# Side-chain replacements in a nanobody against a bacterial HIT domain-containing protein

The target was a bacterial HIT domain-containing protein.

Target sequence: MSDHTNCVFCGIVRGDIPAIRVHEDAATLAFMDIRPASPGHTLVIPKIHAPDLLAISEADLCAVTIVAQRIARAVHQALAPDGIRIMQTNGAAAGQTVFHYHVHIIPMQDGQRVGTHGHEHAQPEQIKALAARIAAALKS

Starting nanobody, numbered sequentially along the chain: QLQLVESGGGLVQAGGSMRLSCAASRNSKYFEMGWHRQAPGKQRELVAKILGTMIDYADSVKGRFTISRDNTKNTVYLQMNSLKVEDTAVYYCAAKDPYSGEEYWGQGTQVTVSS

Predicted complex (target, then binder):
């Protein structure tokens, strides 16, 4: 897989493409979705490119899953949602639009419609404020 | 929704220069911003795009056109130098959500290059 230079998420990992980051370690990066399905919608990715669940290494899968759990706990603590949806899609038929493995963490309220992305972009300042709250909860 | 307003088009003599501007209503930093053009009877084609530090140009404009952005003004520019008659087209500003692929388009501005 040699053309990951065109991958948006690889660009984010390299710092070529801006993102509102929440967490970073040696193997993973977590950042805010810019068209969130709900306030606090966060993405967790491996730094090494893999297009989907079928291609990701076991080591990176485990690292991403552990970080996804940490983010979900931080979202629960910081935002007090009624529930949290964890979602991962494989292939365009399943709704995948960026072919770099990523786990969605979506805070949910009672009665909320289920979806991957919202209908409008949130203001970056609102997203940054939510990211700061989640990041703070990660450290506690 | 994101709104895009182009300006700077008009009539220019071949060999001349022109600068197009596209003002976005908000926060263009996180979008893939670009210019496309459509000549009479032809399909709309990419001219240039920018996302973060990544820039791409159509082969037909490389070395003559320069895309740039000012994130503090939510504005993207297309500097067009050494204009040719075949550059005559309606130029559209576009923004693309890099996560979903959703696209937003301006109304277009006419560029006419006379010989």
């Amino acid at each position: 897989m040699s053309d990951h230079t065109n991958c948006v998420f690889c660009g984010i990992v390299r710092g070529d493409i801006p993102a509102i980051r929440v967490h970073e370690d040696a193997a993973t990066l977590a950042f805010m979705d810019i068209r969130p399905a709900s306030p606090g919608h966060t993405l967790v990715i491996p730094k090494i490119h893999a297009p989907d669940l079928l291609a990701i290494s076991e080591a990176d899968l485990c690292a991403v899953t552990i970080v996804a759990q940490r983010i979900a706990r931080a979202v629960h603590q910081a935002l007090a949602p009624d529930g949290i949806r964890i979602m991962q899609t494989n292939g365009a038929a399943a709704g995948q639009t960026v072919f770099h493995y990523h786990v969605h963490i979506i805070p949910m309220q009672d009665g909320q419609r289920v979806g991957t992305h919202g209908h409008e972009h949130a203001q970056p300042e609102q997203i940054k404020a939510l990211a700061a709250r989640i990041a703070a909860a990660l450290k506690s | 929704q994101l709104q895009l307003v182009e300006s700077g088009g008009g009539l220019v003599q071949a060999g001349g220069s022109m600068r197009l501007s596209c003002a976005a209503s908000r926060n263009s930093k996180y979008f893939e911003m670009g210019w496309h053009r459509q000549a009479p009877g032809k399909q709309r084609e990419l001219v240039a795009k920018i996302l973060g530090t990544m820039i791409d140009y159509a082969d037909s404009v490389k070395g003559r056109f320069t895309i740039s952005r000012d994130n503090t003004k939510n504005t993207v520019y297309l500097q067009m130098n050494s204009l040719k008659v075949e550059d005559t087209a309606v130029y559209y500003c576009a923004a693309k959500d890099p996560y979903s692929g959703e696209e937003y388009w301006g109304q277009g501005t006419q560029v006419t290059v006379s010989s």

All structures and outcomes below were computed predictions, and no affinity was measured.

## Tyr30Leu, Tyr99Met and Tyr104Ser

Together, Tyr30Leu, Tyr99Met and Tyr104Ser were predicted to be deleterious relative to the starting nanobody, which remained the template, or best design so far. Binder Tyr30 had covered target Pro18, Ala19, Ile20, Ile34 and Pro124, Tyr99 had occupied a largely hydrophobic patch, and Tyr104 had hydrogen-bonded to target His121. The mutant could not be placed reliably, perhaps because aromatic packing was lost.

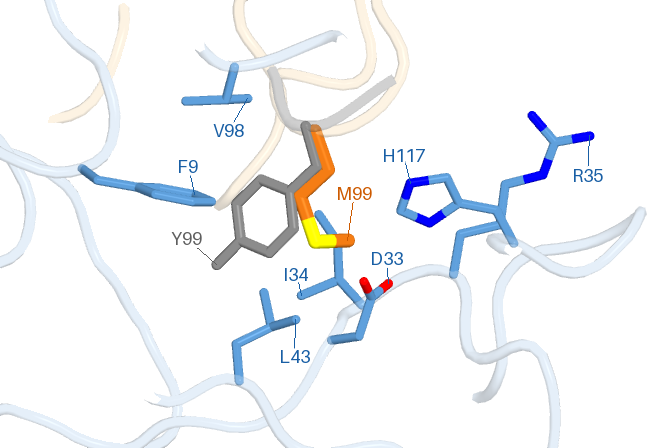
Tyr99Met overlaid on the template pose near target Phe9 and Leu43, with the old side chain gray, the new orange and target residues blue. These views use one predicted model apiece and draw its polar contacts as dashes; the text goes by what most predictions agree on, which may be fewer bonds.

## Asp97Gln and Tyr99Leu

Pairing Asp97Gln with Tyr99Leu in CDR3 was expected to hurt greatly. Binder Asp97 had only grazed the target, whereas Tyr99 had packed against target Val8, Phe9, Ile12, Phe31, Asp33, Ile34 and Leu43 and formed a backbone hydrogen bond with Thr97. Leucine may fill this site poorly, but no dependable pose emerged to distinguish the two effects.

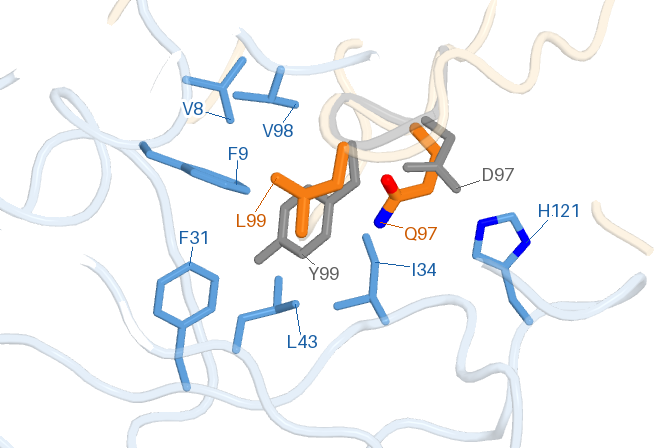
Tyr99Leu and Asp97Gln on the template pose, near target Phe9, Ile34 and His121.

## Thr53Lys and Pro98Tyr

The mutant carrying Thr53Lys and Pro98Tyr was predicted to be deleterious. Binder Thr53 had hydrogen-bonded to target Asp16, while Pro98 had rested against target Val8 and Ile34. Tyrosine could crowd that spot or loosen CDR3, although the new geometry was uncertain.

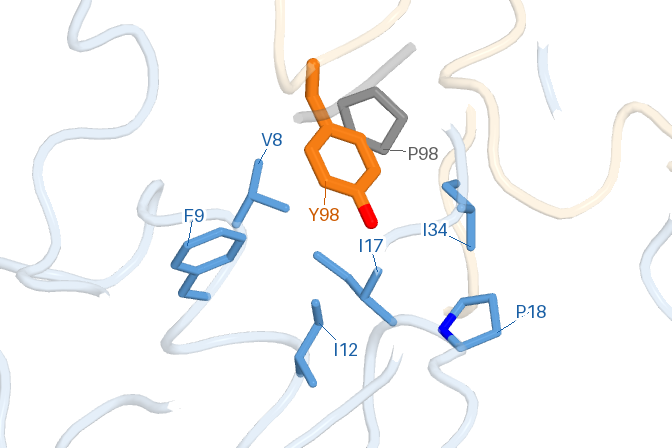
Pro98Tyr beside target Val8, Ile12 and Ile34.

## Arg26Lys, Met54Leu and Tyr99Val

Arg26Lys, Met54Leu and Tyr99Val were jointly expected to hurt, and their complex was not modelled with confidence. Binder Arg26 had been peripheral, and Met54 had lain against target Asp16 and Ile17. Valine is probably too short to span the Tyr99 site, though its contribution was not isolated.

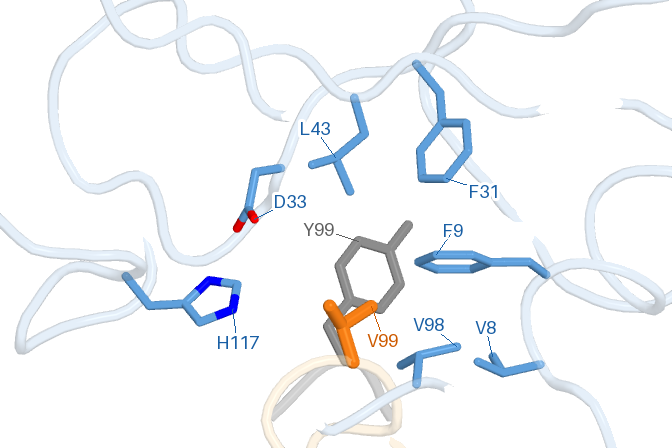
Tyr99Val among target Phe9, Phe31 and Leu43.

## Gly52Phe and Met54Val

In CDR2, Gly52Phe with Met54Val was predicted to be strongly deleterious. Binder Gly52 had skimmed target Asp16, Ile17 and Pro18, possibly leaving no room for a ring, while valine lacks methionine's reach. No convincing pose was available to check either explanation.

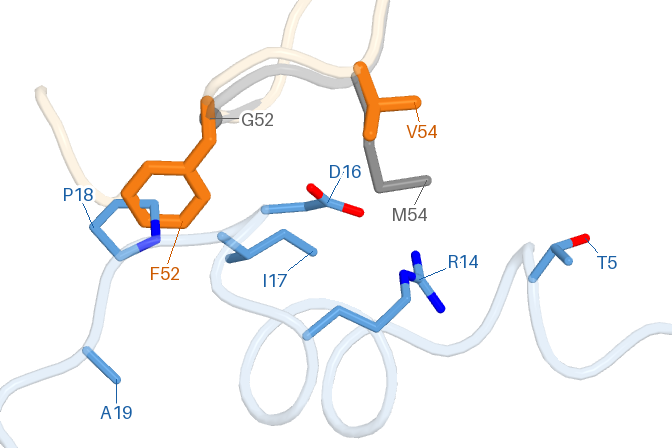
Met54Val and Gly52Phe on the template pose, beside target Asp16, Ile17 and Pro18.

## Ser100Arg

Ser100Arg was expected to help and entered the template. The serine had scarcely reached target Arg35 and Thr97. The longer, positively charged arginine formed a salt bridge with target Asp33, packed against Arg35 and hydrogen-bonded to its backbone. Binder Asp97 also gained a salt bridge with target Arg35, suggesting that the benefit came from complementary charges along this target loop.

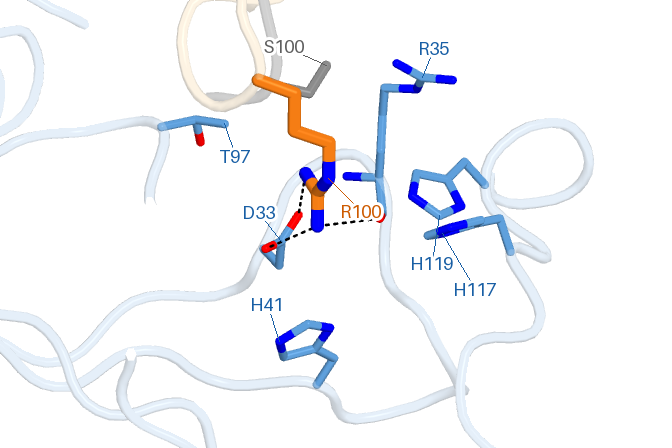
Ser100Arg with target Asp33, Arg35 and Thr97.

## Gly52Glu

On its own, Gly52Glu was expected to hurt severely relative to the Arg100 template. Glycine's light contact with the target gave way to an unresolved binding mode. Repulsion from target Asp16 was possible, but crowding or backbone strain would also fit the earlier phenylalanine mutant.

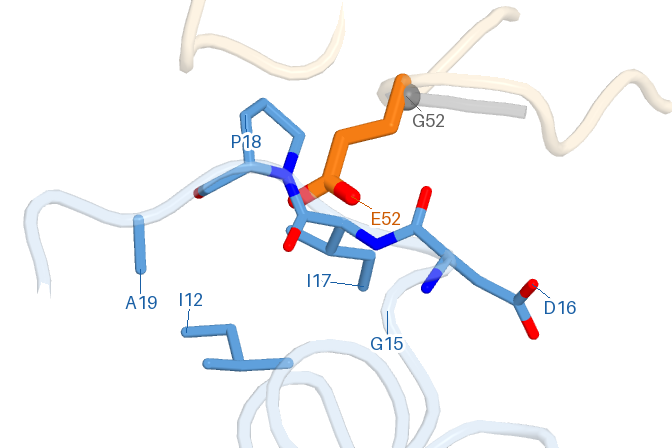
Gly52Glu on the template pose, near target Asp16, Ile17 and Pro18.

## Arg26Lys and Asn27Gln

The CDR1 replacements Arg26Lys and Asn27Gln were predicted to be beneficial, and both were carried forward. In the template, binder Arg26 had packed against target Glu120 and hydrogen-bonded to its backbone, whereas lysine lay against target His121. Glutamine kept asparagine's contact with target Pro124. These contacts did not clearly explain the gain.

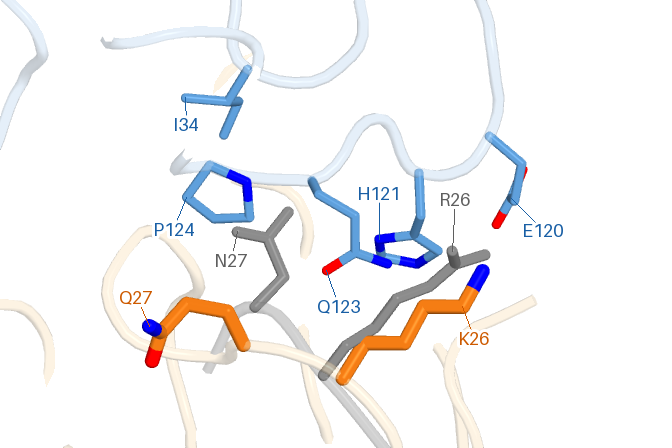
Arg26Lys and Asn27Gln beside target Glu120, His121 and Pro124.

## Leu51Phe and Gly52Arg

Combining Leu51Phe and Gly52Arg was predicted to be highly deleterious and left the nanobody's placement uncertain. Binder Leu51 had made hydrophobic contact with target Ile17, which phenylalanine might disturb. Aromatic, acidic and basic residues at binder position 52 had now all accompanied large losses, pointing to shape more than charge.

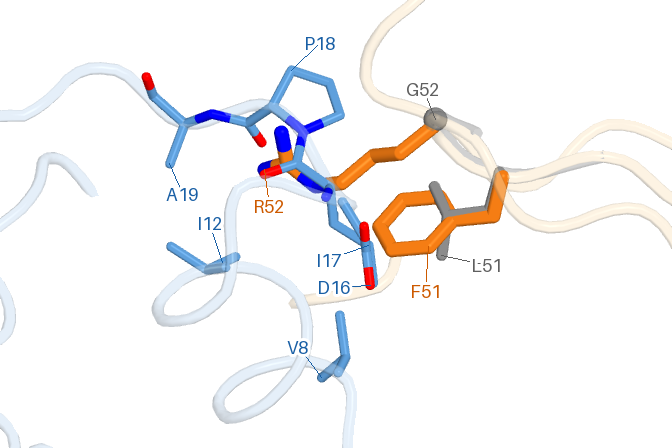
Gly52Arg and Leu51Phe on the template pose, near target Asp16 and Ile17.

## Tyr104Arg

Tyr104Arg was predicted to be neutral, so the template kept its tyrosine. By this stage the ring only brushed target Arg35 and His121, and arginine found no consistent partner. The position apparently contributed little.

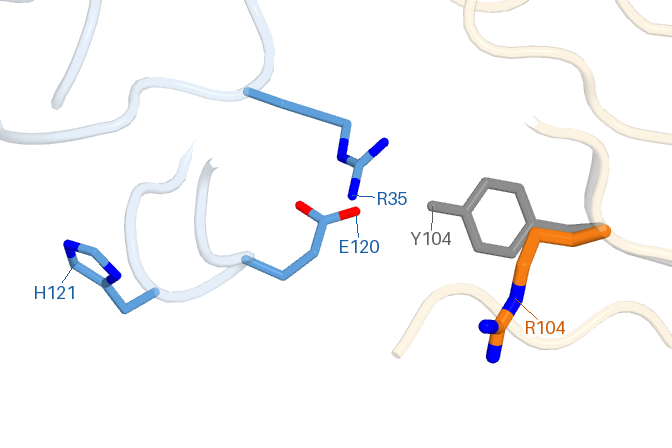
Tyr104Arg near target Arg35, Glu120 and His121.

## Tyr30Trp, Thr53Tyr and Pro98Leu

Introducing Tyr30Trp, Thr53Tyr and Pro98Leu was expected to hurt greatly. The modelled nanobody moved to another surface, with Trp30 against target Pro39 and Pro107 to Gln109, Tyr53 against target His76, Gln77 and Ala80, and Leu98 against target Pro39 and Leu130. The bulkier set may no longer have fitted the original site.

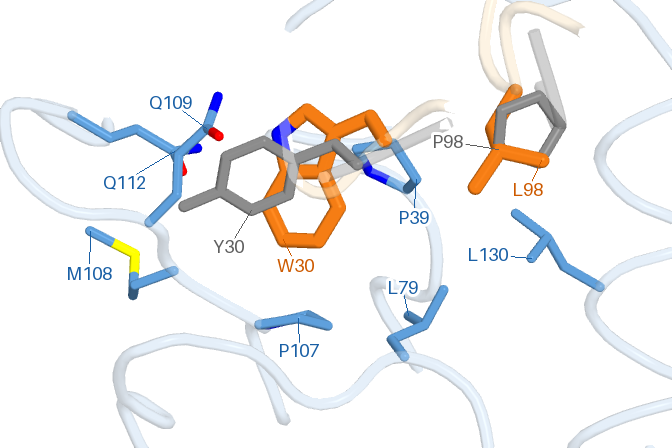
Tyr30Trp and Pro98Leu near target Pro39, Pro107 and Leu130, with the template laid onto the new pose.

## Asp97Gln

Asp97Gln alone was predicted to be strongly deleterious. The aspartate had packed against target Arg35 and formed a salt bridge with it, whereas neutral glutamine merely grazed target Ile34. Losing the charge pair plausibly outweighed a contact gained between binder Tyr99 and target Val8.

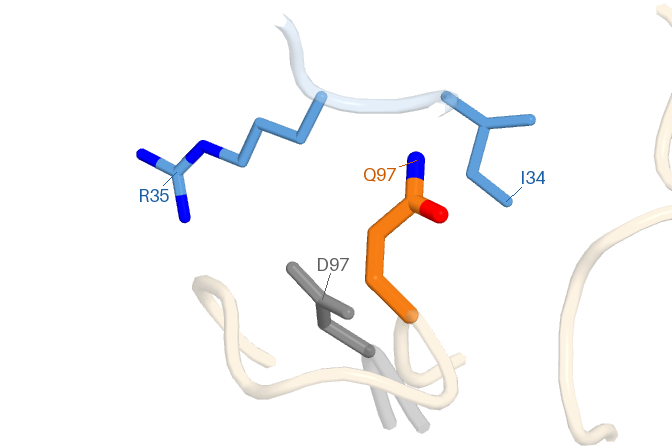
Asp97Gln beside target Ile34 and Arg35.

## Tyr30Met and Pro98Leu

With Tyr30Met and Pro98Leu, the predicted effect was severely deleterious, and no reliable arrangement was found. Both original binder residues had pressed against target Ile34. Exchanging their rings for flexible chains may have spoiled the fit despite preserving hydrophobic character.

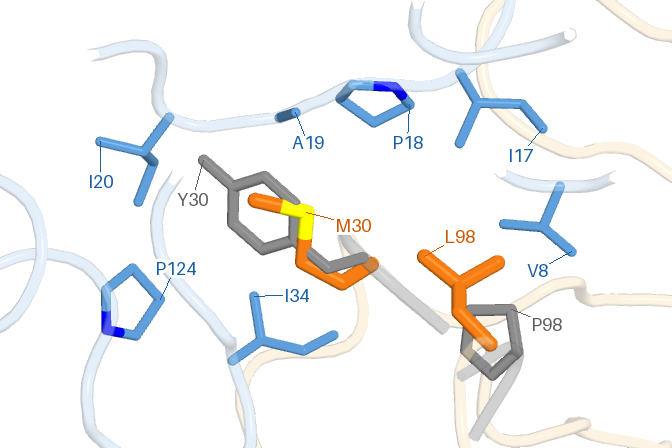
Tyr30Met and Pro98Leu with target Val8, Pro18 and Ile34.

## Lys26Arg, Lys29Glu and Thr53Lys

Lys26Arg, Lys29Glu and Thr53Lys were together expected to help, and this mutant became the template. Restored binder Arg26 traded contact with target His121 for a salt bridge with Glu120. Lys29Glu gave up most packing against target Pro18 but removed a positive charge near target Lys128. Binder Lys53 lost one hydrogen bond to target Asp16, yet packed against it and kept the bond between their backbones. Better electrostatics was a plausible cause, although no replacement could be credited individually.

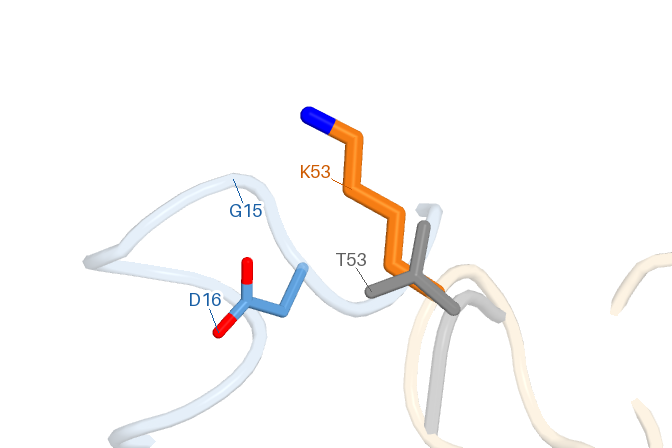
Thr53Lys next to target Gly15 and Asp16.

## Tyr30Arg, Lys53Glu and Pro98Leu

The combination of Tyr30Arg, Lys53Glu and Pro98Leu was expected to hurt severely. In the template's orientation, it would put a charge on the nonpolar patch under binder Tyr30, bring an acid beside target Asp16 and remove proline's constraint on CDR3. These explanations remained tentative without a trustworthy pose.

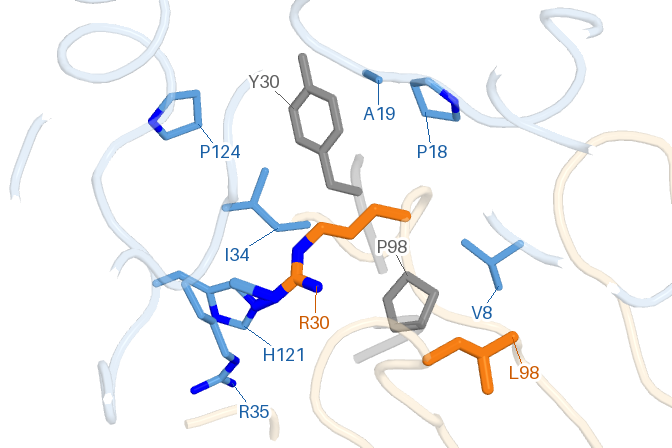
Tyr30Arg and Pro98Leu near target Val8, Pro18 and Ile34.

## Asp97Tyr

Asp97Tyr was predicted to be deleterious. In this template, the aspartate had packed against and hydrogen-bonded to target His121. Tyrosine instead hydrogen-bonded to target Asp33 and the backbones of Ile34 and Arg35, packing against the latter two. Meanwhile, binder Arg26, Met54 and Pro98 lost their respective interactions with target Glu120, Asp16 and Ile34, suggesting that accommodating the ring disturbed the wider interface.

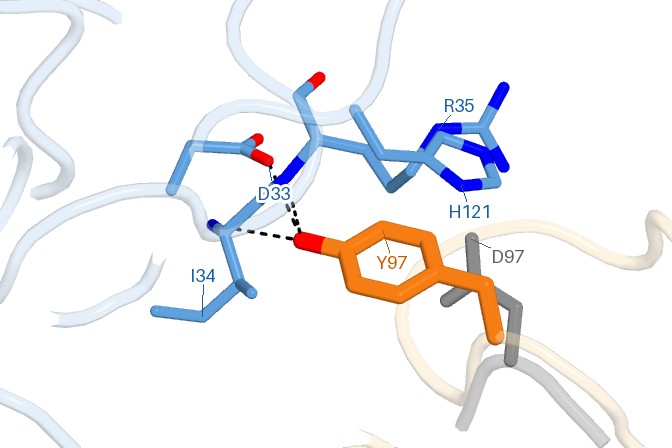
Asp97Tyr with target Asp33, Ile34, Arg35 and His121.

## Tyr30Phe, Asp97Glu and Pro98Leu

For Tyr30Phe, Asp97Glu and Pro98Leu, the prediction was strongly deleterious. Binder Phe30 retained tyrosine's packing partners, but Glu97 touched target His121 without the hydrogen bond, and Leu98 kept target Val8 while losing Ile34. The contacts pointed toward the CDR3 replacements without establishing which mattered.

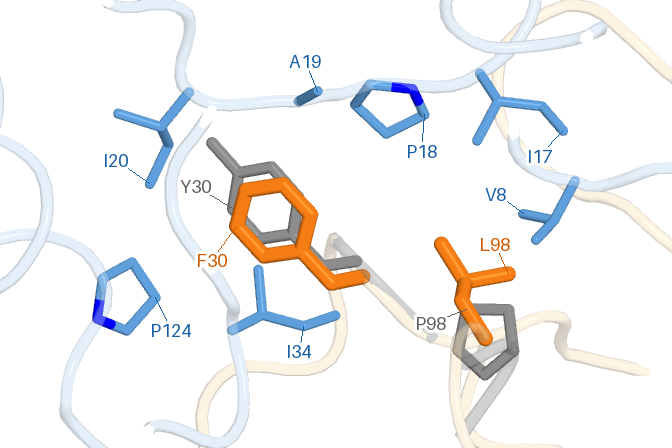
Tyr30Phe and Pro98Leu beside target Val8, Ile34 and Pro124.

## The resulting design and the target's preferences

The best design carried Asn27Gln, Lys29Glu, Thr53Lys and Ser100Arg, with position 26 back at arginine. It was predicted to be far better than the starting nanobody, and its interface was modelled confidently.

Final sequence: QLQLVESGGGLVQAGGSMRLSCAASRQSEYFEMGWHRQAPGKQRELVAKILGKMIDYADSVKGRFTISRDNTKNTVYLQMNSLKVEDTAVYYCAAKDPYRGEEYWGQGTQVTVSS

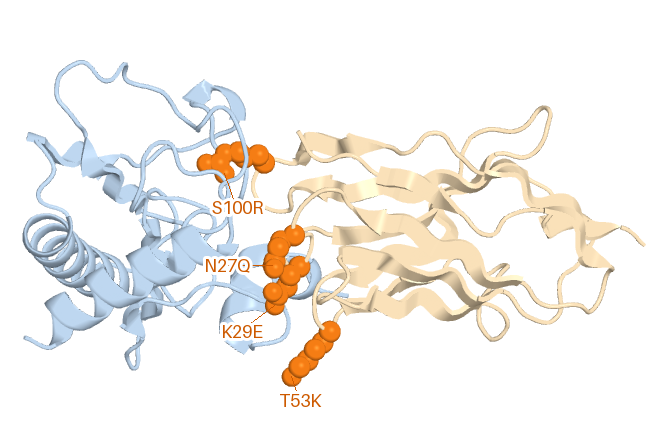
The final complex, with the target pale blue, the binder pale orange and side chains differing from the start as orange spheres.

The predictions favored a closely fitted hydrophobic center: binder Tyr30 across target Pro18 to Ile20, Pro98 against target Val8 and Ile34, and Tyr99 beside target Phe9, Phe31 and Leu43. Every mutant altering these binder residues fared worse, although each included other replacements. In CDR2, the preference was for glycine at position 52, with nonpolar Leu51 and Met54 against target Ile17 and a backbone hydrogen bond from position 53 to target Asp16.

Around that center, the predictions favored complementary polar groups: binder Arg100 facing target Asp33, Glu102 facing target Arg35, Arg26 facing target Glu120, and a short, acidic Asp97 near target Arg35 or His121. Avoiding positive charge near target Lys128 may also have helped. They disfavored bulky side chains at binder position 52, glutamine or tyrosine at 97, and combinations that removed the central rings.